Interviewer: The target is an archaeal restriction endonuclease: MEEEQDLKDLAASFLIPFLKEDRKKVKMIKDVKRETKNGKEYKFDFLILDEELNEEIGVLCKDWNRSISVNVVNSFVKTIKNLDLSFGIMIADKFSGPARVREENCDSLALINRGQMINWLQLKEENLSL

The starting nanobody, numbered sequentially along its chain, is: QVQLQESGGGLVQPGGSLRLSCAASGRDANSPVMGWFRQAPGKGREFVASIFKNGGTTDYTDSVKGRFTISRDNAKNTMYLQMNNLKPEDTATYYCARLGDYGDPSNPKDYDHWGQGTQVTVSS

Structure prediction before any mutation:
């Protein structure tokens, strides 16, 4: 039995309403594999398709007890570029300081932690109750 | 709304081939993700293959890899399943379907529109 909501389940509950605030035609596909031209496979927890903007967003959930290092984030950025995706979102419990610096210097990357997702969902719920 | 119509089923000998078609019509007919499923008598619907709108990503159940090829023609709103080297265990009703706004392409519960099905029978 889990102590907290599963990270991937939380991410699904967060991402759809979050993205739909600014995007009209969004679909999210669970457990997607993508290949490069040379046959190298990459796995995403979700792939988001924005049909209006013709964008693809790769999402990776890292359910680790440790802070996500900048090396892990760099590998993810390379994956996004190798697959010619528009954007990448990495979701984890914690990100290291260097990982957050990497995010600041990359226009195609967002790092979202559990607290950020929970806080956003709580604020949205409070606004709907008003 | 969306309507899906399968065609191309039939009776074929083991080792033979068939090509199934799924014509989609209606609003949002050419969904970003489409799939093929099959159902043998007394069993649930089994994932066969899925394909993304832009034709870049496909997935197949293990028992059909290398024998079946999914493709789509977005201009005609039509999806295809080329089935080669057919085996008796491929005998089933084949359904095309459209994935909903969120889901797993291999999970039939995540598909929100279904065709009526086409019968494929592989027998001597």
């Amino acid at each position: 039995m889990e102590e907290e909501q599963d990270l991937k389940d939380l991410a699904a509950s967060f991402l759809i309403p979050f993205l739909k605030e600014d995007r009209k035609k969004v679909k999210m596909i669970k457990d997607v594999k993508r290949e490069t031209k040379n046959g190298k496979e990459y796995k995403f927890d979700f792939l988001i398709l924005d049909e209006e903007l013709n964008e693809e967003i790769g999402v990776l959930c890292k359910d680790w007890n440790r802070s996500i290092s900048v090396n892990v984030v760099n590998s993810f950025v390379k994956t996004i570029k190798n697959l010619d995706l528009s954007f990448g979102i990495m979701i984890a419990d914690k990100f290291s300081g260097p990982a957050r610096v990497r995010e600041e210097n990359c226009d195609s990357l967002a790092l979202i932690n559990r607290g950020q997702m929970i806080n956003w969902l709580q604020l949205k719920e409070e606004n709907l109750s008003l | 709304q969306v309507q899906l119509q399968e065609s191309g089923g039939g009776l074929v000998q083991p080792g033979g081939s068939l090509r199934l078609s799924c014509a989609a019509s209606g609003r949002d007919a050419n969904s970003p993700v489409m799939g093929w499923f099959r159902q043998a008598p007394g069993k649930g619907r089994e994932f066969v293959a899925s394909i993304f709108k832009n034709g870049g990503t496909t997935d197949y159940t293990d028992s059909v890899k290398g024998r079946f090829t999914i493709s789509r023609d977005n201009a005609k709103n039509t999806m295809y399943l080329q089935m080669n080297n057919l085996k008796p265990e491929d005998t089933a009703t084949y359904y095309c379907a459209r994935l909903g706004d969120y889901g797993d392409p291999s999970n039939p519960k995540d598909y929100d529109h279904w065709g009526q099905g086409t019968q494929v029978t592989v027998s001597s």

Designer: All structures and binding effects discussed here are computed predictions rather than measurements.

Interviewer: What does D104W do in the binder's CDR3?

Designer: D104 sits near the target's D31, pairing like charges. The variant ranks lower than the starting design, and its position on the target becomes uncertain. Removing the repulsion is not enough; the loop may struggle to accommodate tryptophan.

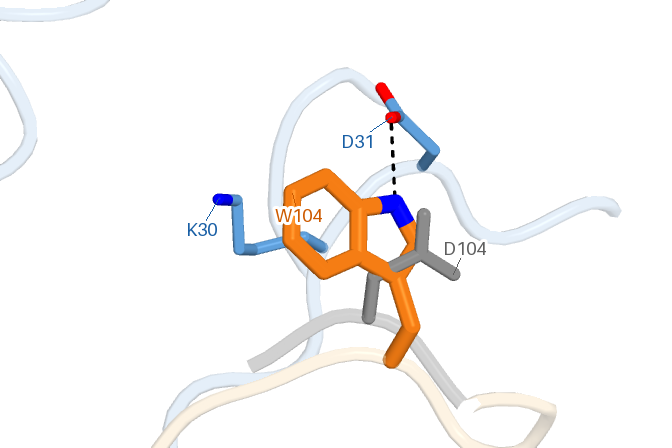
D104W is shown near target K30 and D31, with the old side chain gray, the new one orange and target residues blue. In every panel, a dashed line is a polar contact in that particular model; the text counts only contacts that most of the models share.

Interviewer: What about G55N, in CDR2?

Designer: G55 has no lasting contact with the target. Predicted binding is about the same. Asparagine adds a hydrogen bond to target E56, which may only offset the cost of shedding water.

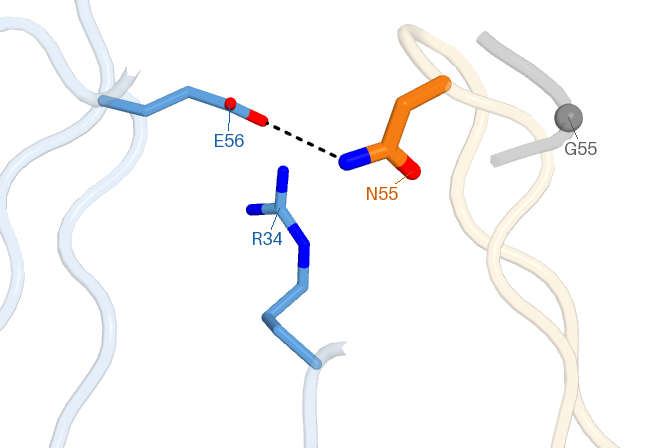
G55N is shown with target R34 and E56, the old binder superimposed on the new pose.

Interviewer: And Y102L, in CDR3?

Designer: Y102 rests against the target's A12, I16, M28, K30 and F46. Leucine is predicted to weaken binding, and no reliable arrangement emerges. It probably cannot cover this largely hydrophobic patch as the ring does.

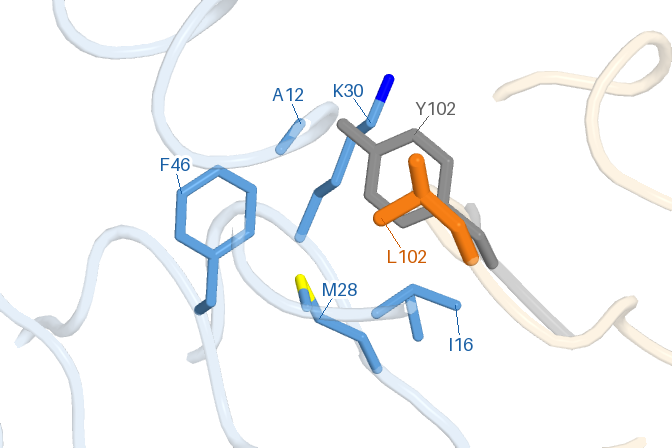
Y102L is shown with target A12, I16, M28, K30 and F46.

Interviewer: How does D104Y fare?

Designer: It too replaces the aspartate near target D31. The result is a predicted loss, with the binder's placement in doubt. Both aromatics may fit this version of the loop poorly.

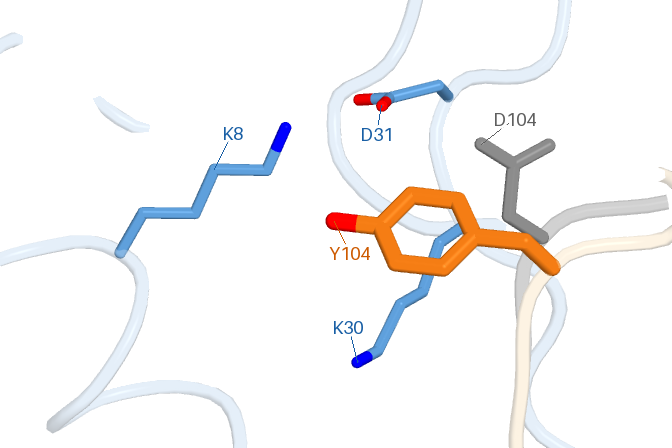
D104Y is shown with target K8, K30 and D31.

Interviewer: What happens with L99F?

Designer: L99, in CDR3, leans on I29 in a target strand. The variant ranks higher and becomes the best design so far. Phenylalanine keeps that contact, while binder D28 gains a salt bridge to target K25 and binder G100 a backbone hydrogen bond to target K27. The binder's Y102 leaves target I16, and its D104 moves away from target D31. The larger ring may reseat the loops.

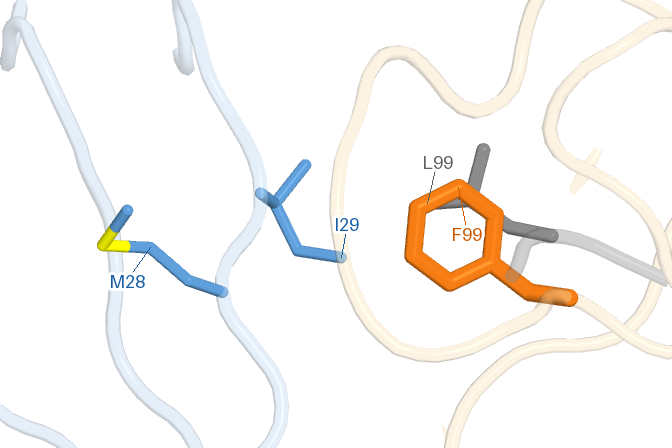
L99F is shown with target M28 and I29.

Interviewer: With F99 in place, what does G100S do?

Designer: G100 makes that backbone hydrogen bond to target K27. Predicted binding is far weaker, and the docking is unreliable. The loop may need a shape or close approach that only glycine allows.

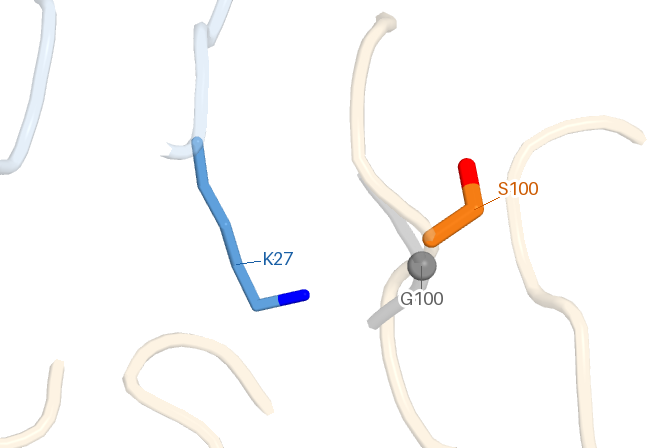
G100S is shown with target K27.

Interviewer: And G55N on this background?

Designer: G55 still lacks a stable partner. The variant ranks about level and is not kept. Its hydrogen bond to target E56 reappears, apparently worth little.

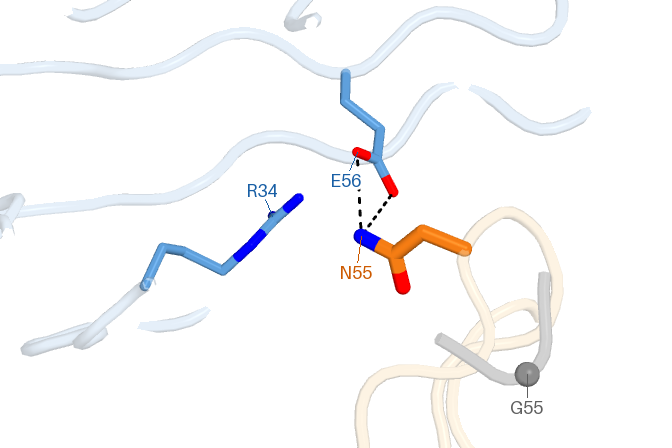
G55N is shown with target R34 and E56, the old binder overlaid on the new pose.

Interviewer: What about F99Y?

Designer: F99 lies against target I29. Predicted binding hardly changes, so phenylalanine stays. Tyrosine touches target K27 and I29, makes a backbone hydrogen bond with K27 and hydrogen-bonds to the M28 backbone. Binder K53 gains a salt bridge to target E51, but binder T57 loses its hydrogen bond to target R34. These changes may cancel.

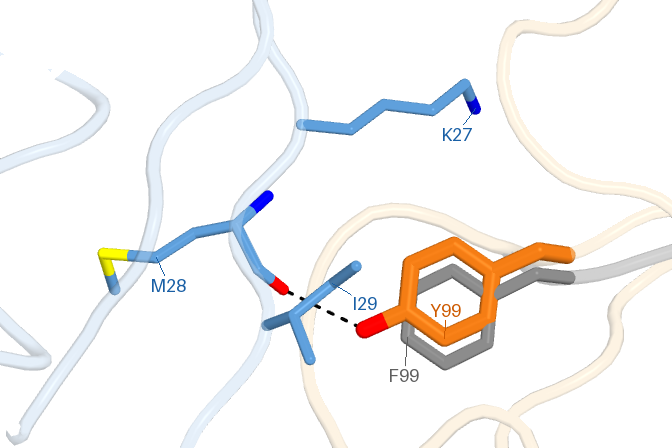
F99Y is shown with target K27, M28 and I29.

Interviewer: What does T57W do in CDR2?

Designer: T57 touches target R34 and hydrogen-bonds to it. There is no clear predicted gain or loss. Tryptophan lies against target R34 and L47, and binder D101 gains a salt bridge to target K20, perhaps just compensating for the lost hydrogen bond.

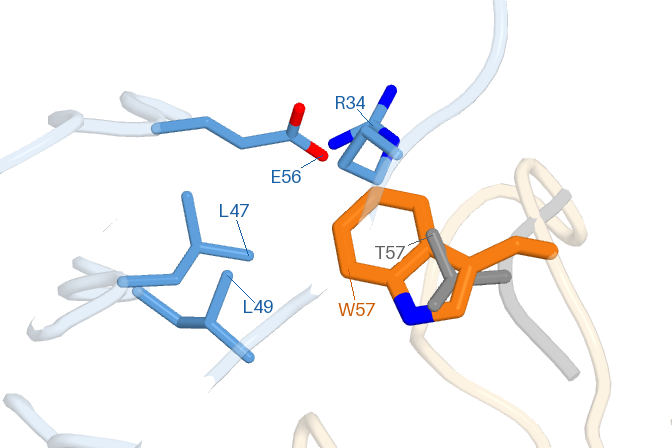
T57W is shown with target R34, L47, L49 and E56.

Interviewer: And G103V, in CDR3?

Designer: G103 forms backbone-to-backbone hydrogen bonds with target M28 and K30. The variant is predicted to bind much more weakly, and has no dependable pose. A branched side chain probably disrupts that close pairing.

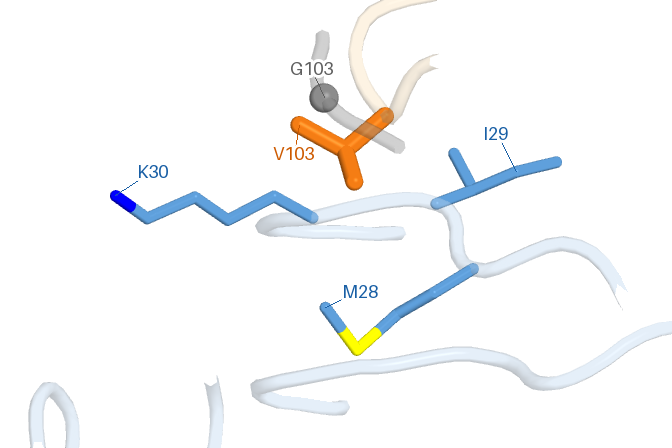
G103V is shown with target M28, I29 and K30.

Interviewer: How about S31G, in CDR1?

Designer: S31 only grazes target K27. The ranking is essentially unchanged. Glycine makes no regular contact, and binder T57 loses its hydrogen bond to target R34. The serine seems to contribute little, though it stays.

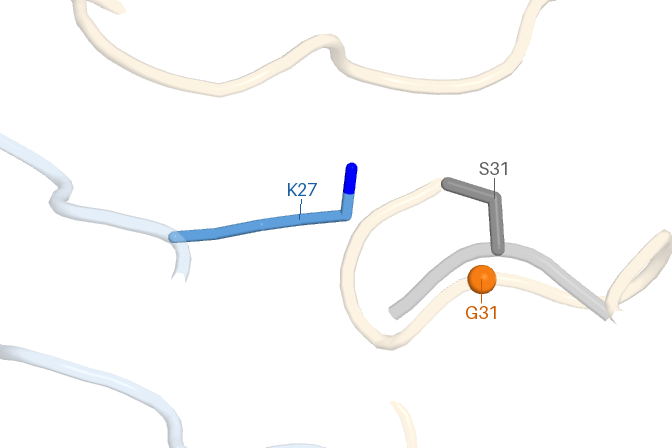
S31G is shown with target K27.

Interviewer: What does G103K do?

Designer: It replaces the same glycine, paired with target M28 and K30. The predicted loss is large, and the binder's placement is unresolved. Since flexible lysine fares like branched valine, the likely problem is having a side chain at all.

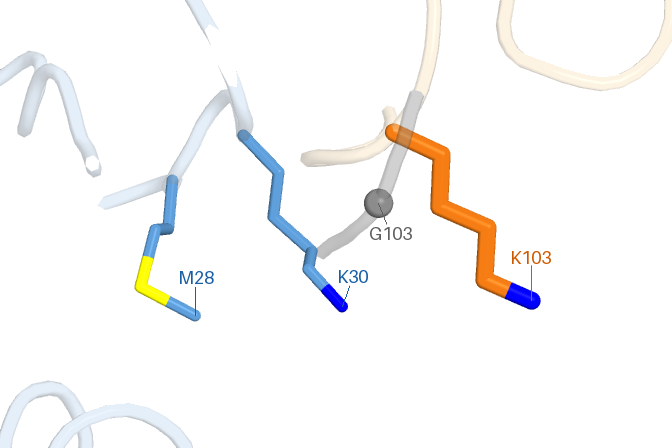
G103K is shown with target M28 and K30.

Interviewer: And Y102P?

Designer: Y102 now contacts target A12, M28, K30 and F46. The variant ranks far lower, with no trustworthy pose. Proline removes the aromatic surface and probably also distorts the backbone beside G103.

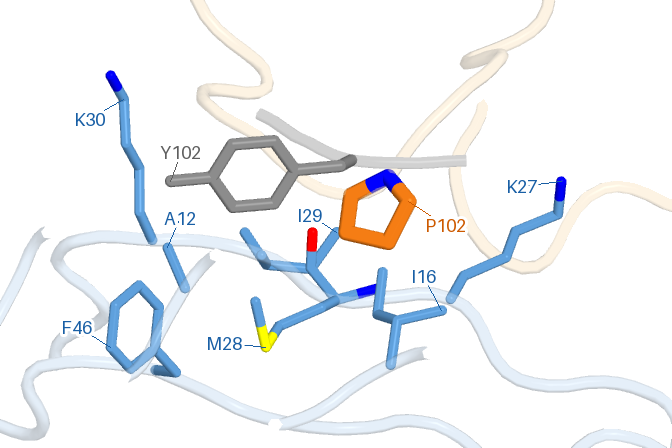
Y102P is overlaid on the earlier design's pose, with target A12, I16, K27, M28, I29, K30 and F46.

Interviewer: What happens with G100A?

Designer: The backbone of G100 bonds to target K27. Alanine is predicted to weaken binding, though less severely than serine, and its pose is also uncertain. Even a methyl group seems too much here.

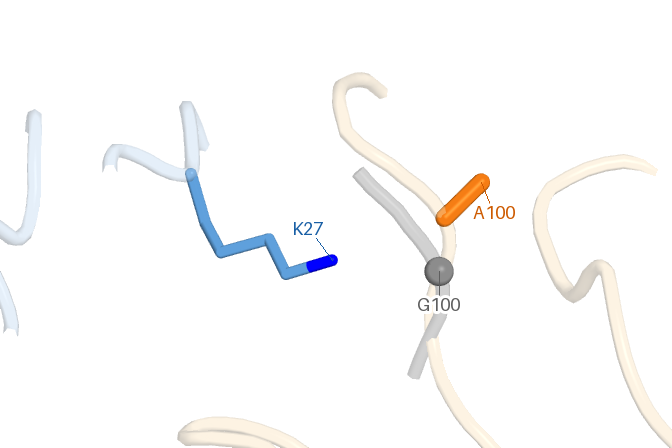
G100A is shown with target K27.

Interviewer: What about P105V, in CDR3?

Designer: P105 sits against target I29. This substitution is a predicted gain and is carried forward. Valine touches the same residue, so the contacts don't explain it. Releasing proline's constraint may let the loop settle.

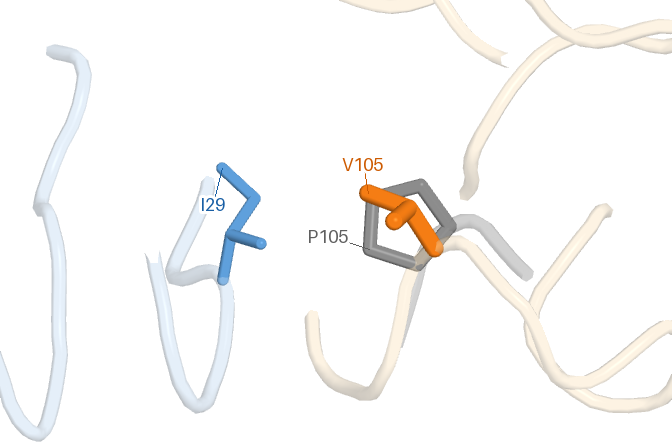
P105V is shown with target I29.

Interviewer: With F99 and V105 present, what does D104W do?

Designer: In the best design so far, D104 is again near the like-charged target D31. This variant is predicted to bind more tightly and is kept. Tryptophan lies against target K30 and D31 and hydrogen-bonds to D31, replacing repulsion with attraction. The same substitution ranked lower in the starting design, so F99, V105 or both may help the loop accommodate it.

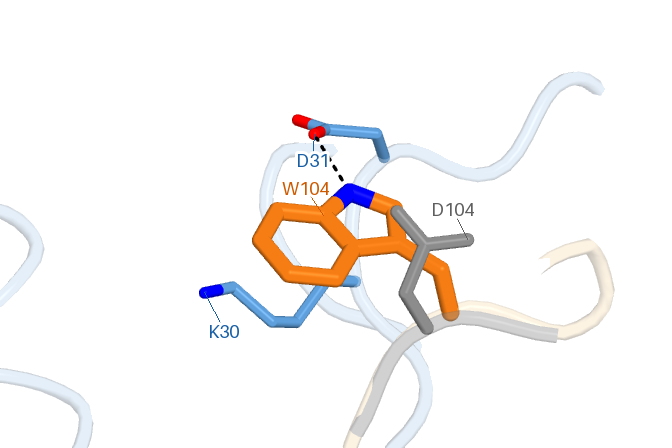
D104W is shown with target K30 and D31.

Interviewer: And F52I, in CDR2?

Designer: F52 touches target I29, L47 and L49. Predicted binding is stronger, so isoleucine is adopted. It keeps I29 and L49 but gives up L47. The smaller side chain may fit more comfortably, though the contacts alone don't show why.

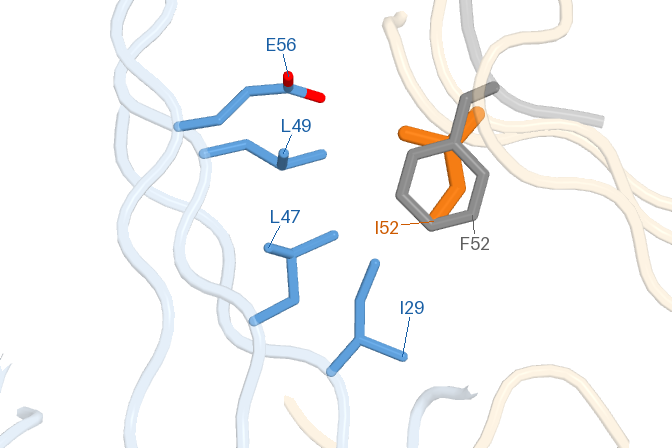
F52I is shown with target I29, L47, L49 and E56.

Interviewer: What does T57S do?

Designer: T57 still touches and hydrogen-bonds to target R34. The variant ranks about the same, so threonine remains. Serine bonds to the backbone of target K33 instead, apparently an even trade.

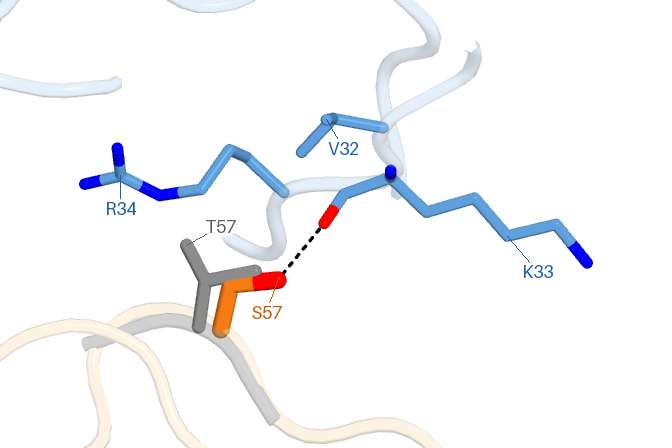
T57S is shown with target V32, K33 and R34.

Interviewer: Which design is best overall?

Designer: The one combining F52I, L99F, D104W and P105V. It ranks far higher than the start, and its interface is confidently predicted.

Its sequence is: QVQLQESGGGLVQPGGSLRLSCAASGRDANSPVMGWFRQAPGKGREFVASIIKNGGTTDYTDSVKGRFTISRDNAKNTMYLQMNNLKPEDTATYYCARFGDYGWVSNPKDYDHWGQGTQVTVSS

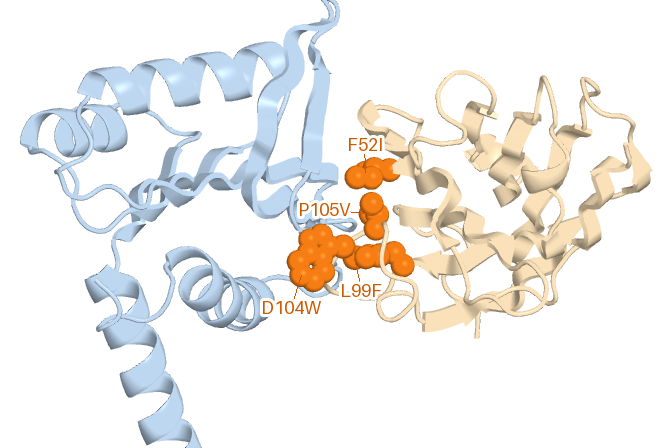
The final complex is shown with the target pale blue, the binder pale orange and the side chains that differ from the start as orange spheres.

Interviewer: What does this target want from a binder?

Designer: The predictions favor a CDR3 whose backbone pairs with the target strand from K27 to K30. On the binder, that means glycines at 100 and 103, D101 forming a salt bridge with target K27, and aromatic Y102 against target I16, M28 and K30.

Around target I29, they favor hydrophobic side chains: an aromatic at binder position 99 and isoleucine at 52, supported by V33, with valine preferred to proline at 105. Tryptophan at 104 suits target K30 and D31, but is favored only in the loop carrying F99 and V105. In CDR1, binder P32 rests on target K27, L49 and E51, and binder D28 pairs with target K25.

The predictions argue against adding side chains at binder positions 100 and 103, or replacing Y102 with leucine or proline. The substitutions tried at 31, 55 and 57 make little predicted difference, even when they add a contact.